# Shaping a minibinder against a DUF721 domain-containing protein

The surface this binder covers is largely helical. Leucines, an isoleucine and tyrosines form an oily patch, bordered by lysine and glutamate side chains. It belongs to a DUF721 domain-containing protein from Luteibaculum oceani, and the sequence shown may be just one domain of that protein.

Target sequence: MLFTLSIKRQNSEPLGAVIKRLLKAYRLNDKYYKVAIEEEWKQLMGPLITKHTESIYYKEGKLVIKLSSAVLRQELSFGKEKIMRSINKALGEPIIKTVELR

The 74-residue starting binder: EEEEEEEEDDEVAIARAARVLVKILRQLRSGSSSVDEELRRMALEFLERFRSGRLTPRYARRFPRRYRRLLRAQ

A model of the two together, with the target as the first chain:
Amino acid sequence: MLFTLSIKRQNSEPLGAVIKRLLKAYRLNDKYYKVAIEEEWKQLMGPLITKHTESIYYKEGKLVIKLSSAVLRQELSFGKEKIMRSINKALGEPIIKTVELR
Amino acid sequence: EEEEEEEEDDEVAIARAARVLVKILRQLRSGSSSVDEELRRMALEFLERFRSGRLTPRYARRFPRRYRRLLRAQ
């Protein structure tokens, strides 16, 4: 009953706590955020950069992105902190602490 | 720095399903979709399975597909 009521109409975020409990119970925090980061990366960077993105790795605050283009890697290296801030803002939490481009 | 072992299709599947659940809950909060009733049923089912220990990788793999199919019906 309370569970159902919290889903119906929400102006607040009680469901954030349920999600956090689920992720903790399954030890999926890093994998959840990797999936979320992949989605936000595609939206932030667009199809060209996404096409040249070989892999995305996330663990305990460290984001590593492998790029197949040295030119893009160099260009994006100037904006690493902006990338971090943009993704953290989109996710609503500062889950990325460092960004590495390879 | 290596990726996690290839094994986790199961863990990734549950993580993807949890991500879809978050999207559903945010959409229900806005209350502007013609499929809100079906989305509510999906969210409640997911959470009940979690509470009862029946949230399996097999269920989790179907969850994003069901969500996508429902959005296409809009």

Nothing here is measured, since all structures and effects on binding come from computation. Each round makes replacements in the working design, the best binder so far, and compares the variant with it.

## Round 1: Arg19 to Tyr

Arg19, in the binder's first helix, lies against target Tyr32, Val35 and Ala36, hydrogen-bonds to Tyr32 and forms salt bridges with Glu39 and Glu40. With Tyr here, predicted binding stays about the same: true or false?

False; it is far better, and this variant becomes the working design. Tyr19 packs against target Tyr32, Ala36, Glu39, Glu40 and Leu91 and hydrogen-bonds to Glu40. Binder Val12 and Arg26 also gain contacts. A rigid ring with a polar tip probably suits this half-oily, half-acidic site better than a flexible charged chain.

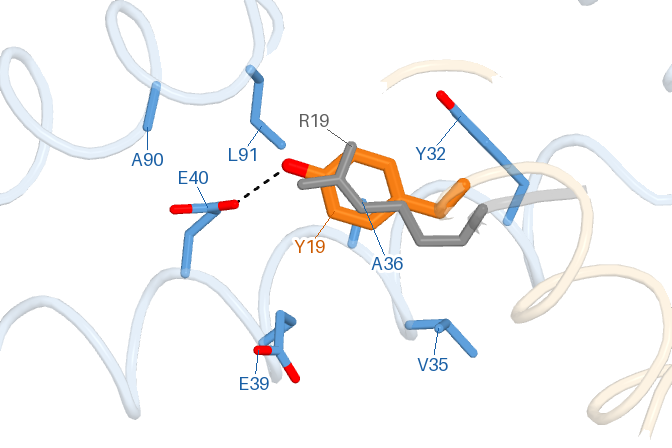
Arg19 to Tyr near target Tyr32, Glu39, Glu40 and Leu91, with the old side chain gray, the new one orange and target residues blue. Only one of the repeated predictions is pictured each time, with dashes for its possible hydrogen bonds; only those that persist from model to model count as bonds in the text.

## Round 2: Val12 to Thr, Leu71 to Met

Val12, in helix 1, rests on target Lys31. Leu71, in helix 3, has no steady partner on the target. Is this pair a predicted gain, a loss or neutral?

Neutral, so the working design stands. Thr12 only grazes target Lys31 and Val35, and Met71 stays clear. A new salt bridge from binder Asp9 to target Lys31 may offset the looser packing.

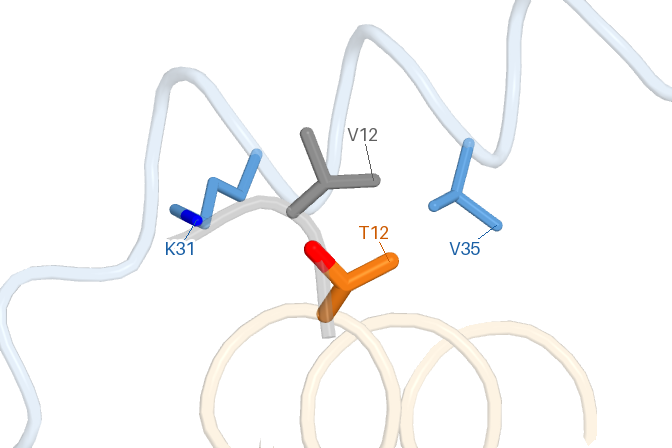
Val12 to Thr beside target Lys31 and Val35.

## Round 3: Tyr19 to Phe

Binder Tyr19 spans the target from Tyr32 to Leu91 and hydrogen-bonds to Glu40. Is removing its hydroxyl a neutral change in the model?

No, it is detrimental, and Tyr stays. Phe19 covers target Tyr32, Val35, Ala36 and Glu39 but loses Glu40 and Leu91. The hydroxyl appears to matter, perhaps by holding the ring in place.

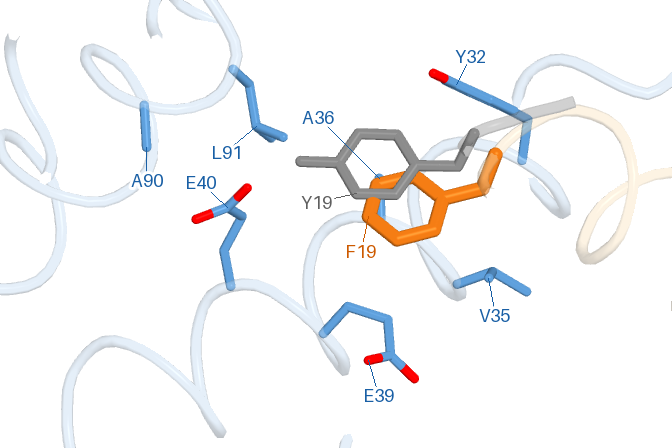
Tyr19 to Phe among target Tyr32, Ala36, Glu39 and Glu40.

## Round 4: Glu11 to Asp, Arg29 to Glu, Phe50 to Met

In helix 1, Glu11 contacts target Leu28 and forms a salt bridge with Lys31, while Arg29 brushes target Gln10, Asn11 and Leu15. Phe50, in helix 2, sits on target Leu22, Ala25 and Tyr26. Do these replacements raise predicted binding?

They don't; it is flat, and none is kept. Asp11 preserves the old contacts, Glu29 makes no steady ones, and Met50 retains only target Leu22. The binder shifts, losing some packing while its Asp9 pairs with target Lys31, so gains and losses may cancel.

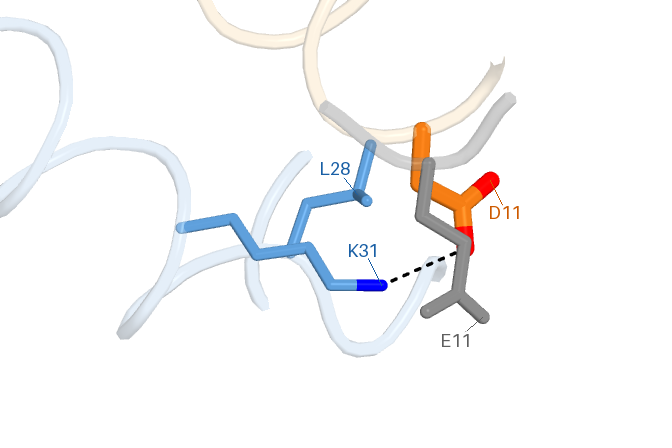
Glu11 to Asp beside target Leu28 and Lys31.

## Round 5: Glu7 to Asp, Tyr19 to Arg, Arg51 to Glu

Glu7, in a loop, and Arg51, in helix 2, have no lasting target contacts. Tyr19 packs beside target Tyr32 and bonds to Glu40. Is it true that this variant and the working design are expected to bind about equally?

No; the variant is far worse and is dropped. Asp7 stays free, Glu51 pairs with target Arg21, and Arg19 regains its salt bridges to target Glu39 and Glu40. Given round 1, losing Tyr19 is the likely cause, despite the extra charge pairs.

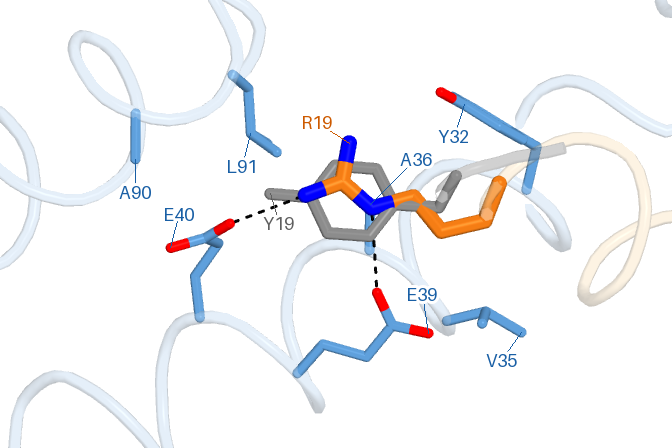
Tyr19 to Arg near target Tyr32, Glu39 and Glu40.

## Round 6: Arg51 to His

Arg51, in the binder's second helix, holds no target residue steadily. Would you call His here a predicted gain, a loss or neutral?

Neutral, and Arg remains. His51 finds no partner either, which suggests that little depends on this side chain in this pose.

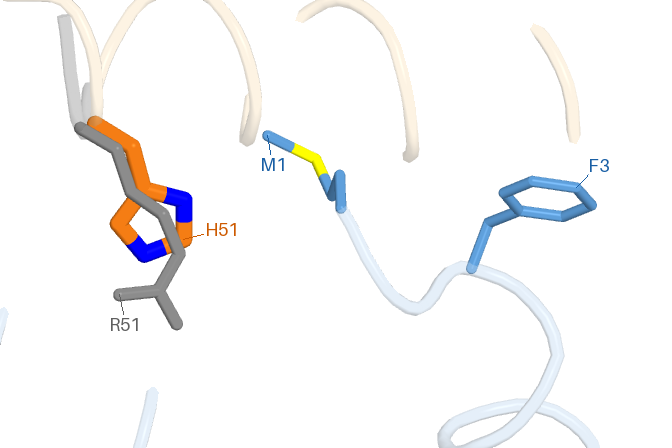
Arg51 to His with target Met1 and Phe3.

## Round 7: Leu55 to Phe

Leu55, in a binder loop, leans on target Tyr26. Is Phe a neutral replacement as far as computed binding goes?

Yes, and the working design is unchanged. Phe55 only skims target Tyr26, and binder Phe50 loses its contact with that ring. The added bulk seems to bring no useful packing.

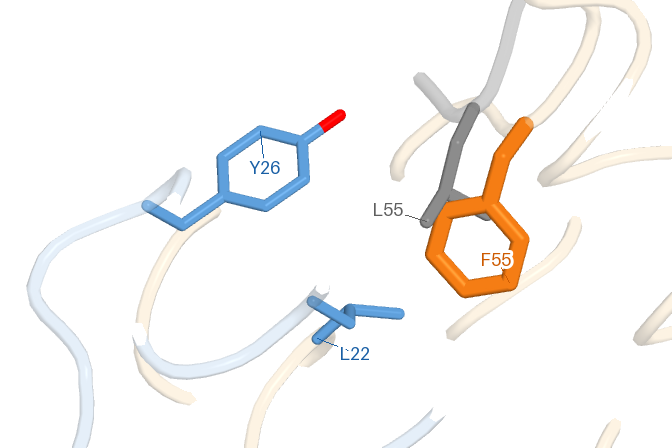
Leu55 to Phe near target Leu22 and Tyr26.

## Round 8: Ala15 to Lys, Arg29 to Leu, Arg40 to Lys

In helix 1, Ala15 nestles against target Lys31 and Tyr32, and Arg29 lightly touches target Gln10, Asn11 and Leu15. Arg40, in helix 2, lies near the like charge of target Lys8. Does this set improve predicted binding?

It doesn't; it lowers it sharply and is discarded. The model cannot place the binder reliably, so there are no new contacts to read. Lys15 is the main suspect, since it puts a long positive chain in a snug site beside a target lysine, but it is not tested alone.

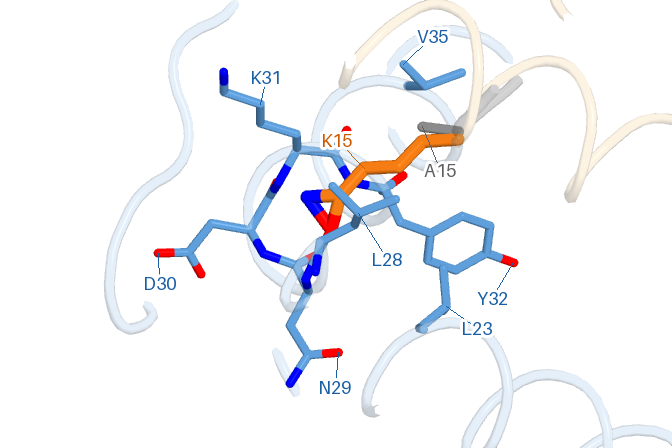
Ala15 to Lys amid target Leu28, Lys31, Tyr32 and Val35.

## Round 9: Ala18 to Val, Pro64 to Val

Ala18, in helix 1, touches only target Tyr32. Pro64, in helix 3, makes no steady target contact. The pair leaves modelled binding about where it is: true or false?

False; binding improves, and both replacements enter the working design. Val18 reaches target Leu22 and Leu23 as well as Tyr32, plausibly filling an oily gap. Val64 stays off the target, but removing a proline could steady its helix, so the credit cannot be divided.

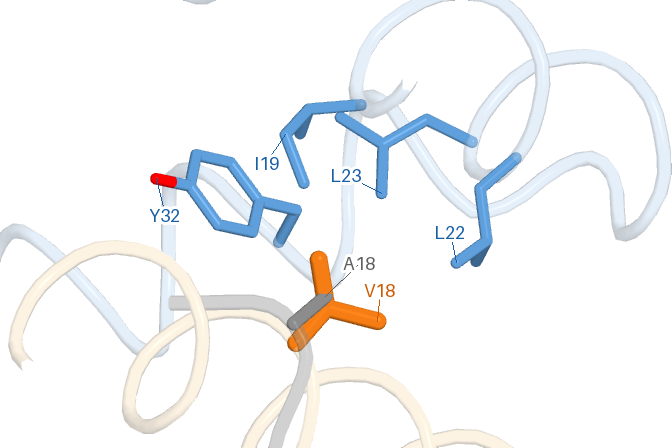
Ala18 to Val facing target Leu22, Leu23 and Tyr32.

## Round 10: Glu11 to Arg, Arg26 to Asn

Both sit in helix 1. Glu11 meets target Leu28 and pairs with Lys31, while Arg26 now hydrogen-bonds to the backbone of target Glu13. Is the prediction a gain, a loss or neutral?

A loss, so neither is kept. Arg11 retains the packing and bonds to the backbone of target Arg27, but brings a like charge to Lys31. The shorter Asn26 just grazes target Leu15 and Ala90. Either could explain the result, and binder Tyr19, Leu21 and Val22 each lose a contact too.

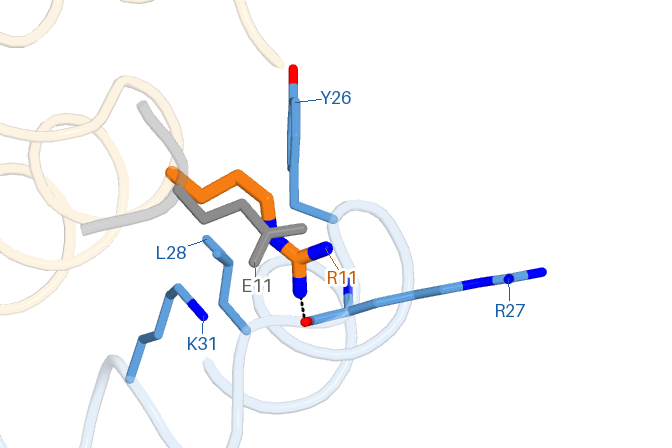
Glu11 to Arg near target Arg27, Leu28 and Lys31.

## Round 11: Val12 to Thr, Arg16 to Glu, Leu55 to Phe

In helix 1, Val12 touches target Lys31, and Arg16 lies on target Val35 and forms a salt bridge with Glu39. Loop residue Leu55 contacts target Tyr26. Is this combination neutral in the model?

No, it is strongly detrimental and is set aside. Thr12 scarcely reaches target Lys31, Phe55 keeps Tyr26, and Glu16 loses the salt bridge and most of its hold on Val35. Thr12 and Phe55 are tolerated in earlier rounds, so repulsion between Glu16 and target Glu39 is the likeliest explanation.

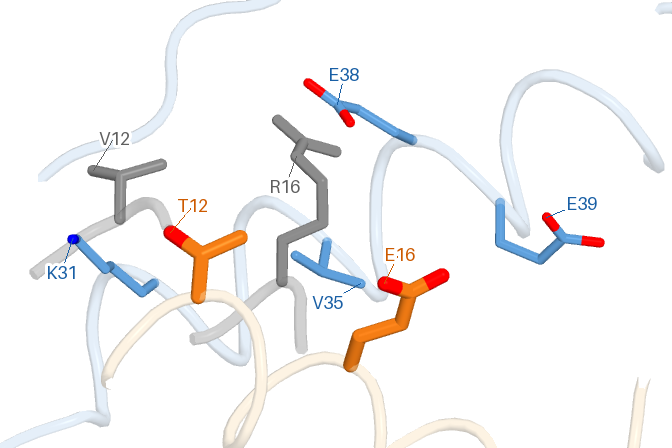
Arg16 to Glu and Val12 to Thr near target Lys31, Val35, Glu38 and Glu39.

## Round 12: Asp9 to Tyr, Val12 to Leu, Arg26 to Phe

Loop residue Asp9 brushes target Lys31, on which Val12 rests. Arg26 bonds to the backbone of target Glu13. Do these more hydrophobic side chains raise predicted binding?

They don't; they lower it, and the working design stands. Tyr9 has no steady partner, Leu12 keeps target Lys31, and Phe26 only skims target Thr4 and Leu5. As in round 10, losing Arg26's backbone hydrogen bond may contribute.

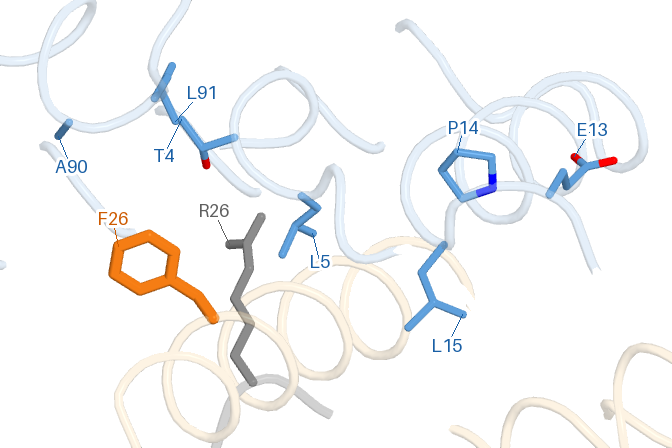
Arg26 to Phe near target Thr4, Leu5 and Glu13.

## Round 13: Val18 to Ala, Tyr19 to Arg

Val18 contacts target Leu22, Leu23 and Tyr32. Tyr19 covers target Tyr32, Ala36 and Glu39 and bonds to Glu40. Is it true that restoring both starting residues leaves expected binding about equal?

No; it is far worse, so Val18 and Tyr19 remain. Ala18 loses both leucines, while Arg19 pairs with target Glu39 and Glu40, and binder Lys23 with Glu39. Again, salt bridges seem a poor substitute for close packing.

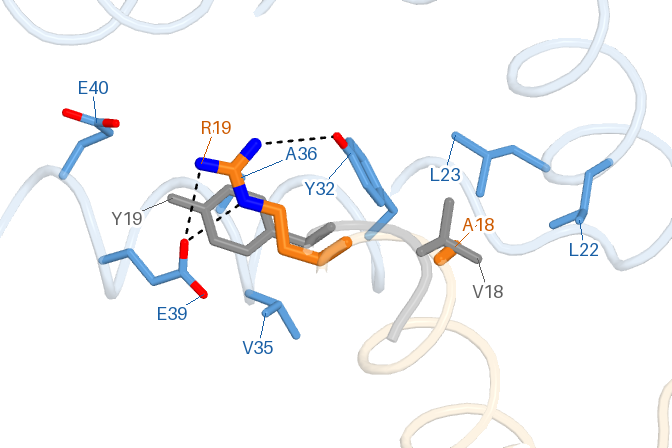
Tyr19 to Arg and Val18 to Ala near target Leu22, Leu23, Tyr32 and Glu40.

## Round 14: Val12 to Gln, Arg29 to Tyr

In helix 1, Val12 lies against target Lys31, and Arg29 now forms a salt bridge with target Glu13. Does the model make this pair a gain, a loss or neutral?

A loss, and it is not carried forward. Gln12 only grazes target Lys31, Lys34 and Val35. Tyr29 settles on target Leu15, which binder Val22 no longer touches. Looser packing or the missing salt bridge could be responsible.

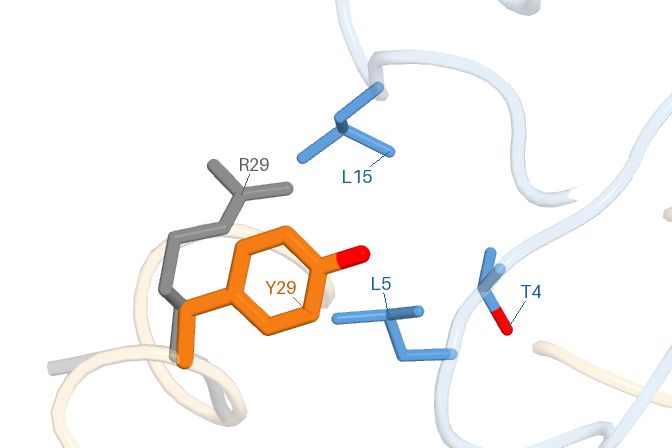
Arg29 to Tyr near target Thr4, Leu5 and Leu15, with the old binder laid onto the new pose.

## Round 15: Tyr19 to Ser

Binder Tyr19 packs along target Tyr32, Ala36 and Glu39, with its hydroxyl bonded to Glu40. Is Ser, which also has a hydroxyl, predicted to be a neutral replacement?

No, it is very harmful, and Tyr stays. Ser19 hydrogen-bonds to target Glu39 but packs only against Tyr32. Together with the Phe and Arg variants, this suggests that the site needs both the ring and its hydroxyl.

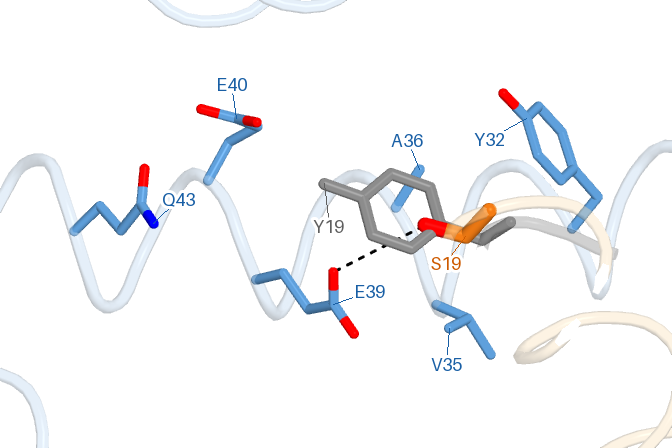
Tyr19 to Ser near target Tyr32, Glu39 and Glu40.

## Round 16: Ile14 to Lys, Phe50 to Met, Leu71 to Met

Ile14, in helix 1, contacts target Tyr26 and Leu28. Phe50, in helix 2, covers target Leu22 and Tyr26. Leu71, in helix 3, has no steady target partner. Does this set raise computed binding?

It does, and all three join the working design. Lys14 keeps only target Leu28, and Met71 stays clear. Met50 retains both partners and adds a backbone hydrogen bond to target Tyr26. The binder shifts, bringing its Leu25 onto target Leu15 but losing Glu11's salt bridge and some packing by Val18 and Val22. Both methionines appear earlier in neutral combinations, and the contacts do not clearly explain the gain.

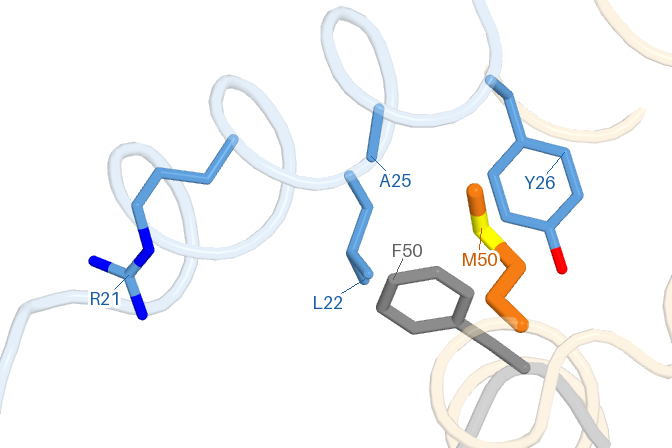
Phe50 to Met beside target Leu22, Ala25 and Tyr26.

## Round 17: Glu5 to Leu

Glu5, in the binder's opening loop, makes no steady target contact. With Leu here, predicted binding stays about the same: true or false?

True, and Glu remains. Leu5 finds no partner either, so it probably lies too far from the interface to matter.

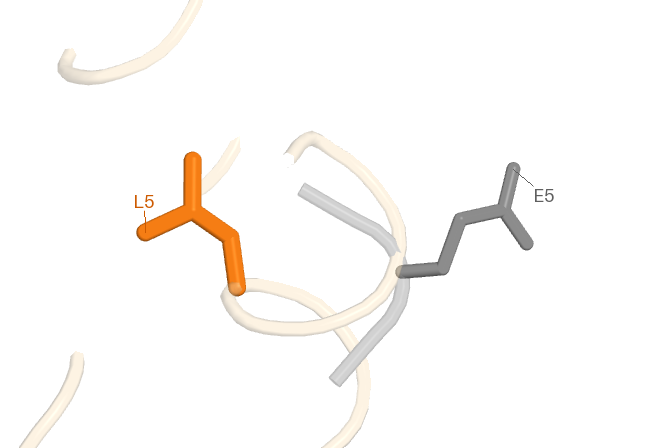
Glu5 to Leu, with the old binder laid onto the new pose and no target residue close enough to draw.

## What this target wants from a binder

The best design overall comes from round 16 and carries Lys14, Val18, Tyr19, Met50, Val64 and Met71. It is predicted to bind far better than the starting binder, with a confidently modelled interface.

Final sequence: EEEEEEEEDDEVAKARAVYVLVKILRQLRSGSSSVDEELRRMALEFLERMRSGRLTPRYARRFVRRYRRLMRAQ

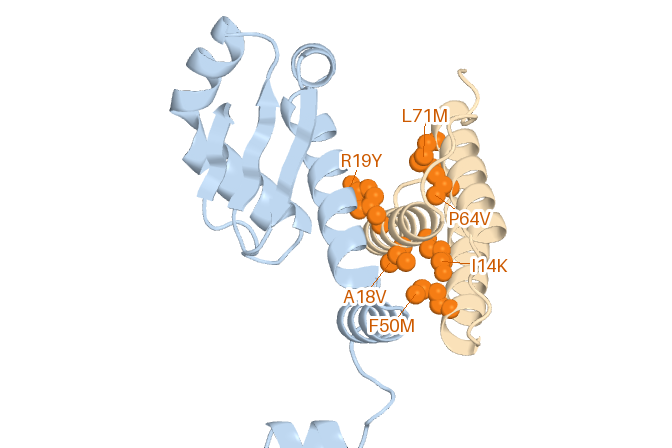
The whole final complex, with the target pale blue, the binder pale orange and side chains that differ from the start as orange spheres.

Helix 1 carries most of the interface. The clearest preference in the predictions is for Tyr at binder position 19, with its ring against target Tyr32 and Ala36 and its hydroxyl reaching Glu40. Phe does worse there, and Arg and Ser far worse.

The predictions also favor hydrophobic side chains along the oily patch. Binder Val18 meets target Leu23 and Tyr32, Leu21 and Val22 cover target Ile19, and Leu25 covers target Leu15. Met50 and Leu55 extend the interface over target Tyr26, with Met50 also on Leu22.

Other preferences rest on combined replacements and are less certain. They point to a small residue at binder position 15, Arg16 opposite target Glu39, Arg26 within reach of the target's backbone, and an acid at position 11 and Val at 12 beside target Lys31.

The predictions argue against crowding position 15, placing like charges opposite target Lys31 or Glu39, and trading well-fitted packing for extra salt bridges. Lone replacements at binder positions 5, 51 and 55 offer no predicted benefit.